# Substitutions in a minibinder against Microthrix WhiB

The starting design is a helical, 94-residue minibinder that rests mainly through its fifth helix on the transcriptional regulator WhiB from Microthrix. Every structure and effect reported here is computed by a predictive model, not measured.

Target sequence, possibly one domain of the protein: MQTWQRNASCVGLDSSIFYPPTDREAGRAKAVCAECPVRQDCLEFALTVREKEGVWGGLTAVERQRLVRRRRRQRRAALASTG

Starting binder: PSFEEIARAIAKRVAKELGLSEEDVLGTGERLGFDKELERIMEESKSAEEMKAGFRKAIAEIRAKFKSWSMEQVMDAAVLMRMIREMIEHLENN

Predicted starting complex, target first:
Amino acid sequence: MQTWQRNASCVGLDSSIFYPPTDREAGRAKAVCAECPVRQDCLEFALTVREKEGVWGGLTAVERQRLVRRRRRQRRAALASTG
Amino acid sequence: PSFEEIARAIAKRVAKELGLSEEDVLGTGERLGFDKELERIMEESKSAEEMKAGFRKAIAEIRAKFKSWSMEQVMDAAVLMRMIREMIEHLENN
Repeated sequence: MQTWQRNASCVGLDSSIFYPPTDREAGRAKAVCAECPVRQDCLEFALTVREKEGVWGGLTAVERQRLVRRRRRQRRAALASTG
Repeated sequence: PSFEEIARAIAKRVAKELGLSEEDVLGTGERLGFDKELERIMEESKSAEEMKAGFRKAIAEIRAKFKSWSMEQVMDAAVLMRMIREMIEHLENN
């Protein structure tokens, strides 16, 4: 287990808090993540493992999907400009 | 290359991306109790389509356990599902 994982504010909490049935109900999870000292590491972990559900690093699955699509478009644009 | 060699190559790549040891990544299946099911899928499937179906079923089973797991176990599960998805992608592309 990576060092940042031990420092996450969600350690010891019920995992169901971070898997709300709808994004509208994500507020509790986002509040915990807002106080998390390793929030950015947690977000990058979720993006790297391609986690498709839940609130990770303060972002819902939909928000993470939008971020991934934005990064992919930026990467394609960068590759096209170097080619 | 054998299925085992493919799985090890995927684990090596995933471990590098996450800054984890290969042992940590390969150990996720056993820690979560999915090692024998995944091994059976890799050894007993008779086609790529059958193997992909088995892996998709394993992902669904892992996902169903999230509510009963600690966040540490859920993090292990996220790594394991990434490896399983990579194996599915390999089968789709080869």

Binder Met71, Val74, Met75, Ala78 and Val79, joined by Leu18 from helix 1, cover a largely hydrophobic surface that includes target Trp4, Tyr19, Phe45, Val49 and Trp56. Around this core, binder Arg63 pairs with target Glu51 and Glu53, and binder Glu86 and Glu89 with target Arg50. All substitutions are in the binder, and each mutant is compared with the baseline, the best design so far.

## 1. M75S

Met75, in helix 5, lies against target Trp4, Gln5, Phe45 and Trp56. With serine, computed binding goes down, and the starting design is retained. The model cannot place the mutant reliably, but serine is probably too short to fill this aromatic pocket.

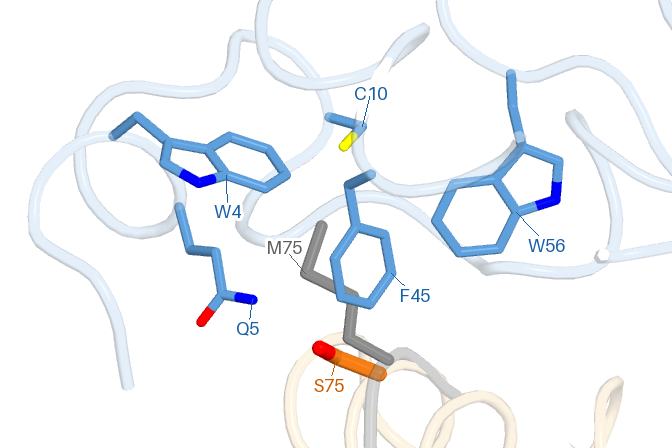
M75S laid onto the earlier design's pose, with the old side chain gray, the new one orange, and target Trp4, Gln5, Phe45 and Trp56 blue. These views use one predicted model apiece and draw its polar contacts as dashes; the text goes by what most predictions agree on, which may be fewer bonds.

## 2. M71V

Met71, early in helix 5, touches target Cys10, Ser15, Phe18 and Trp56. Valine is disfavored by the calculation and dropped. Its contacts are uncertain, though a short, branched side chain plausibly lacks methionine's reach.

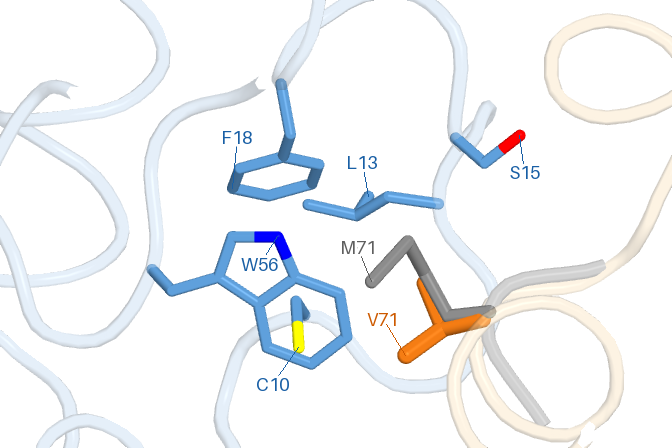
M71V beside target Cys10, Ser15, Phe18 and Trp56.

## 3. L18Q

Leu18 meets target Phe45, Thr48 and Val49, and its backbone hydrogen-bonds to target Gln2. Glutamine brings a predicted loss, so leucine stays. No dependable pose emerges; a polar amide likely suits this mostly nonpolar patch poorly.

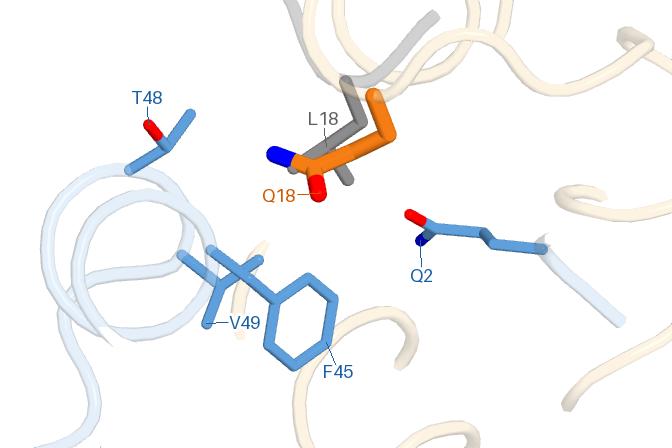
L18Q with target Gln2, Phe45, Thr48 and Val49.

## 4. R63K

Arg63, in helix 4, forms salt bridges with target Glu51 and Glu53. By the model, the lysine mutant is less likely to bind, and it is set aside. Its placement is unresolved. Since the charge is conserved, arginine's reach or its broad hydrogen-bonding head may matter.

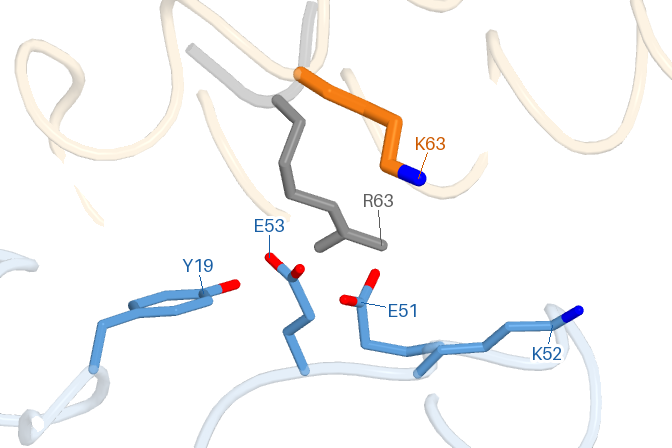
R63K near target Tyr19, Glu51 and Glu53.

## 5. F66Y

Phe66, in helix 4, leans on target Tyr19 and makes a backbone hydrogen bond to target Ser15. Tyrosine leaves predicted affinity about the same, and the baseline stands. The added hydroxyl seems to offer little, although the pose is too uncertain to show why.

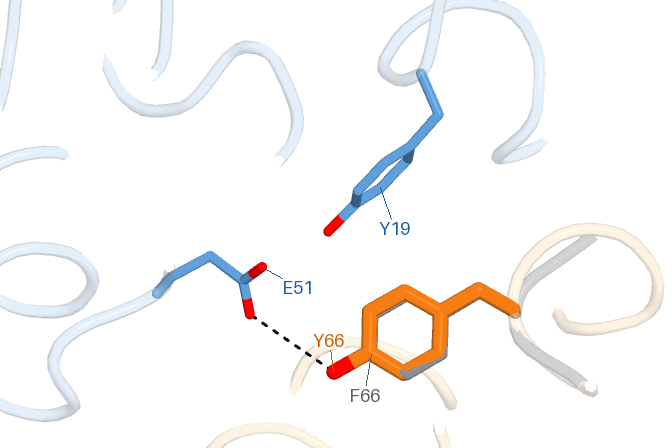
F66Y next to target Tyr19 and Glu51.

## 6. L18D

Aspartate replaces the helix 1 leucine that covers target Phe45, Thr48 and Val49. Predicted affinity falls, and the substitution is discarded. The model settles on no clear arrangement, but this result and L18Q together suggest a need for hydrophobic contact.

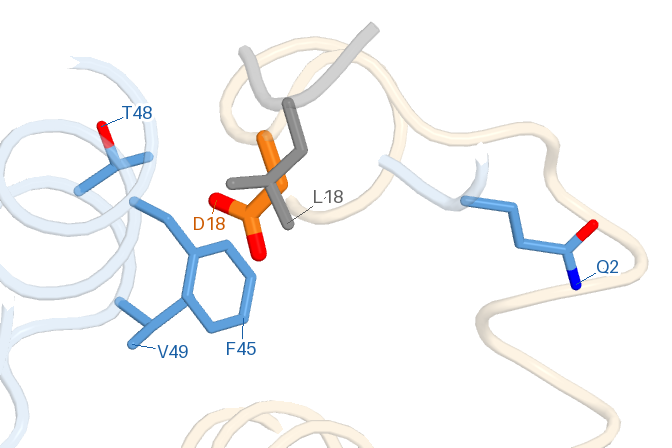
L18D with target Gln2, Phe45, Thr48 and Val49.

## 7. M75Q

Glutamine takes the place of Met75 among target Trp4, Gln5, Phe45 and Trp56. The calculation disfavors it, and methionine remains. The new contacts cannot be trusted. Glutamine is close to methionine in length, so the pocket appears to need nonpolar character too.

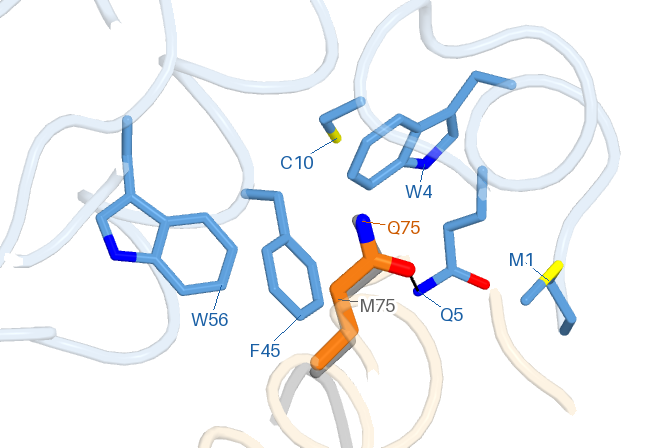
M75Q among target Trp4, Gln5, Phe45 and Trp56.

## 8. D24W

Asp24, in helix 2, only grazes target Met1. Computed binding is essentially unchanged with tryptophan, which is not adopted. The ring does rest on Met1, but contact with a possibly mobile chain end may be worth little.

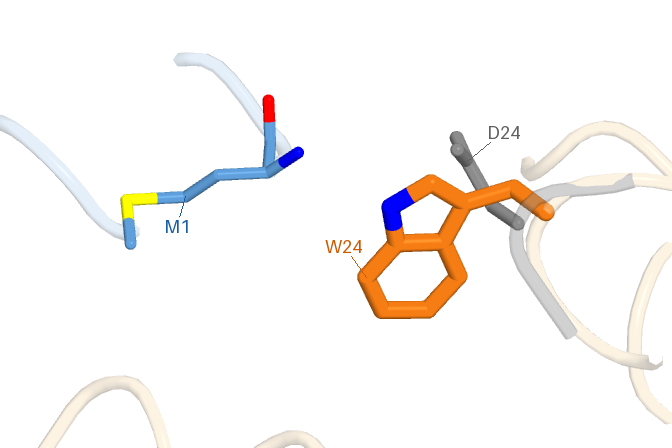
D24W beside target Met1.

## 9. E86R

Glu86, late in helix 5, forms a salt bridge with target Arg50. Reversing its charge gives a predicted loss, and glutamate is kept. The mutant has no reliable pose; exchanging attraction for repulsion is the likely cause of the loss.

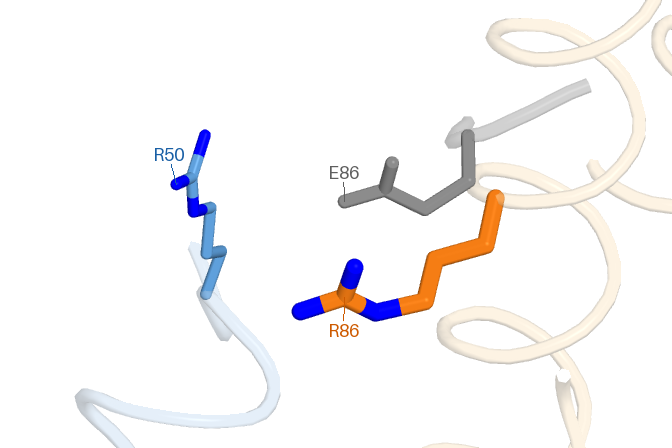
E86R near target Arg50.

## 10. M75I

Isoleucine replaces the methionine that contacts target Trp4, Gln5, Phe45 and Trp56. Computed binding drops, leaving the baseline in place. The geometry is uncertain, but hydrophobicity alone seems insufficient: the serine, glutamine and isoleucine results all fit a preference for a long, unbranched, nonpolar chain.

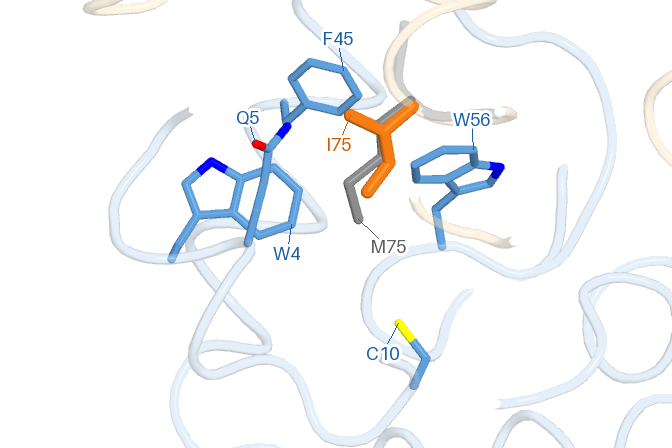
M75I among target Trp4, Gln5, Phe45 and Trp56.

## 11. M71H

Histidine is introduced where Met71 meets target Cys10, Ser15, Phe18 and Trp56. The model rates this mutant less likely to bind, and it is dropped. With no trustworthy placement, one can only infer that a rigid, polar ring fits less well than a flexible chain.

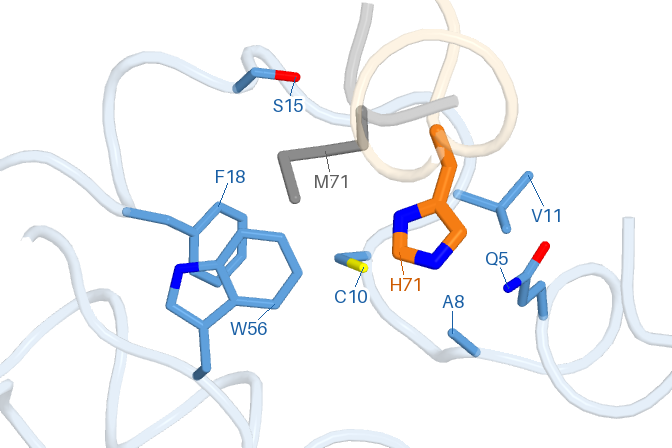
M71H with target Cys10, Ser15, Phe18 and Trp56.

## 12. M71Y

The same methionine, against target Cys10, Ser15, Phe18 and Trp56, becomes tyrosine. Predicted affinity falls, so the starting design remains the baseline. The pose is again unresolved. Valine, histidine and tyrosine differ widely in size and polarity, which suggests that methionine's slender, adaptable shape matters.

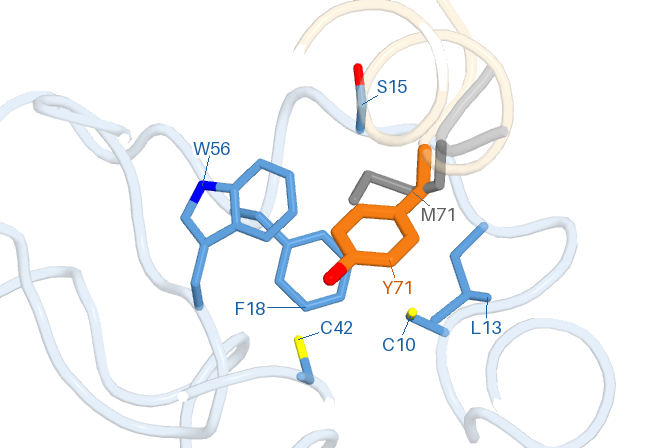
M71Y near target Cys10, Phe18, Cys42 and Trp56.

## 13. V74R

Val74, in helix 5, sits against target Tyr19 and Trp56. Arginine produces a large predicted gain, and this mutant becomes the baseline.

Arg74 keeps both aromatic contacts and adds a hydrogen bond to target Ser15. Its hydrocarbon stem probably does valine's job while its tip reaches a polar partner. Elsewhere, binder Leu20 gains contact with target Met1, and binder Met75 with target Gln2. The gain comes despite binder Phe66 and Met71 losing their links to Ser15, binder Ala78 leaving target Val49, and binder Arg85 approaching the like-charged target Lys52.

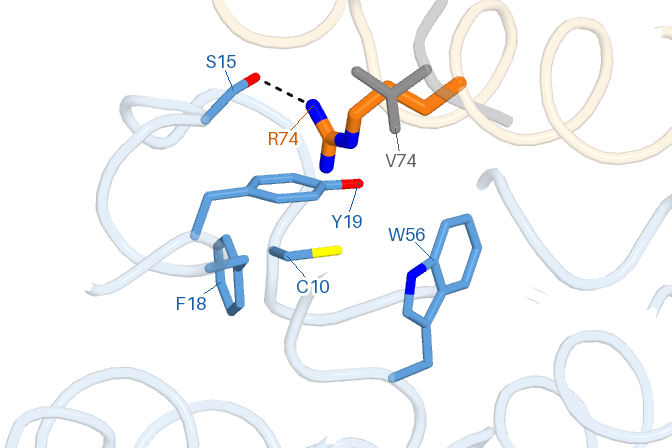
V74R with target Ser15, Tyr19 and Trp56.

## 14. W69Y

Trp69, in the loop before helix 5, hydrogen-bonds through its backbone to target Ser15. Tyrosine is favored by the calculation and joins V74R in the baseline.

The backbone bond persists, binder Arg74 now also presses against Ser15, and binder Met71 loses contact with target Trp56. The tyrosine side chain touches no target residue, so the contacts do not readily explain the gain; an effect on loop shape is possible.

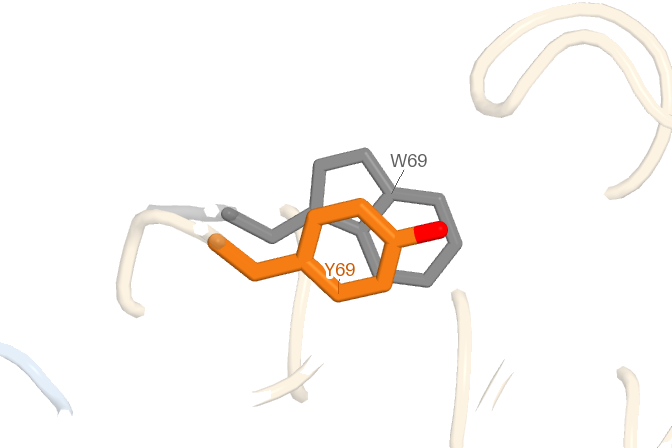
W69Y, with no target residue close enough to be drawn.

## 15. F66R

In the current baseline, Phe66 contacts only target Tyr19. With arginine, predicted affinity rises sharply, and the substitution is carried forward.

Arg66 still lies on Tyr19 and forms salt bridges with target Glu51 and Glu53, while binder Arg63 gives up its bridge to Glu51. Binder Lys67 gains a backbone-to-backbone hydrogen bond with target Ser16, binder Ala78 returns to target Val49, and binder Asp24 meets target Met1. Either charge pairing or a better fit of the flexible side chain could contribute.

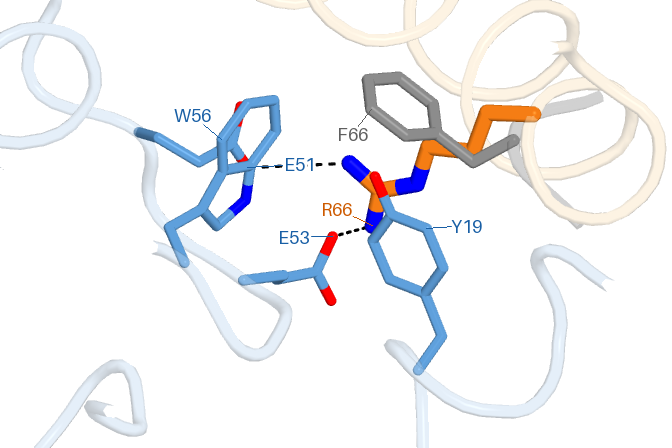
F66R beside target Tyr19, Glu51 and Glu53.

## 16. R66M

Arg66 touches target Tyr19 and pairs with target Glu51 and Glu53. With methionine, computed binding holds about level, and the baseline keeps arginine.

Met66 retains only the Tyr19 contact. Binder Arg63 recovers its bridge to Glu51, and the bond between binder Lys67 and target Ser16 disappears. A charge at position 66 therefore seems dispensable, perhaps because Arg63 compensates. What arginine and methionine share, and phenylalanine and tyrosine lack, is a long, flexible chain.

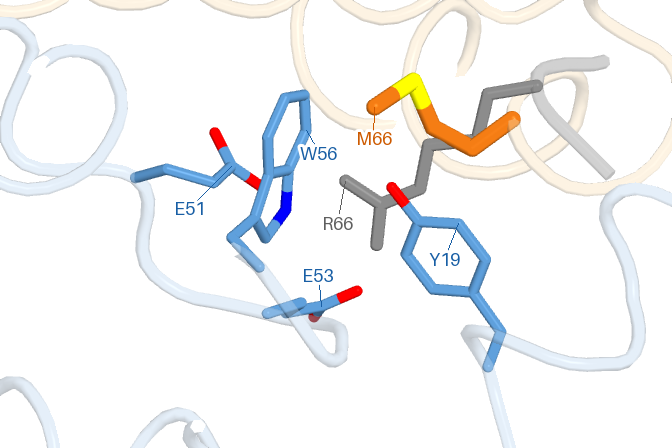
R66M beside target Tyr19, Glu51 and Glu53.

## The final design and what the target wants

The best design is mutant 15, which carries V74R, W69Y and F66R. By the model, it is far more likely to bind than the starting design, and its interface is predicted with confidence.

Final binder: PSFEEIARAIAKRVAKELGLSEEDVLGTGERLGFDKELERIMEESKSAEEMKAGFRKAIAEIRAKRKSYSMEQRMDAAVLMRMIREMIEHLENN

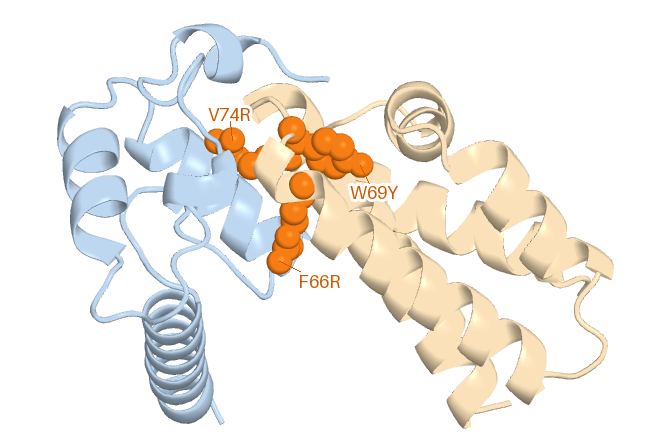
The final complex, with the target pale blue, the binder pale orange, and the side chains changed by F66R, W69Y and V74R as orange spheres.

The predictions favor a closely fitted nonpolar core: binder Met75 among target Trp4, Phe45 and Trp56, binder Met71 beside target Cys10, and binder Leu18 on target Phe45 and Val49. Around target Ser15 and Tyr19, they favor long, flexible binder side chains, with arginine at 74 and arginine or methionine at 66. Tyrosine is preferred to tryptophan at binder position 69, for unclear reasons, and arginine to lysine at 63, facing the target's glutamates.

Added bulk at binder position 24 brings no predicted benefit. The calculations disfavor polar replacements for Leu18 and short, branched, polar or aromatic replacements for the two methionines, where tried. They also disfavor a positive charge at binder position 86, which starts out opposite target Arg50, although that salt bridge is absent from the final interface.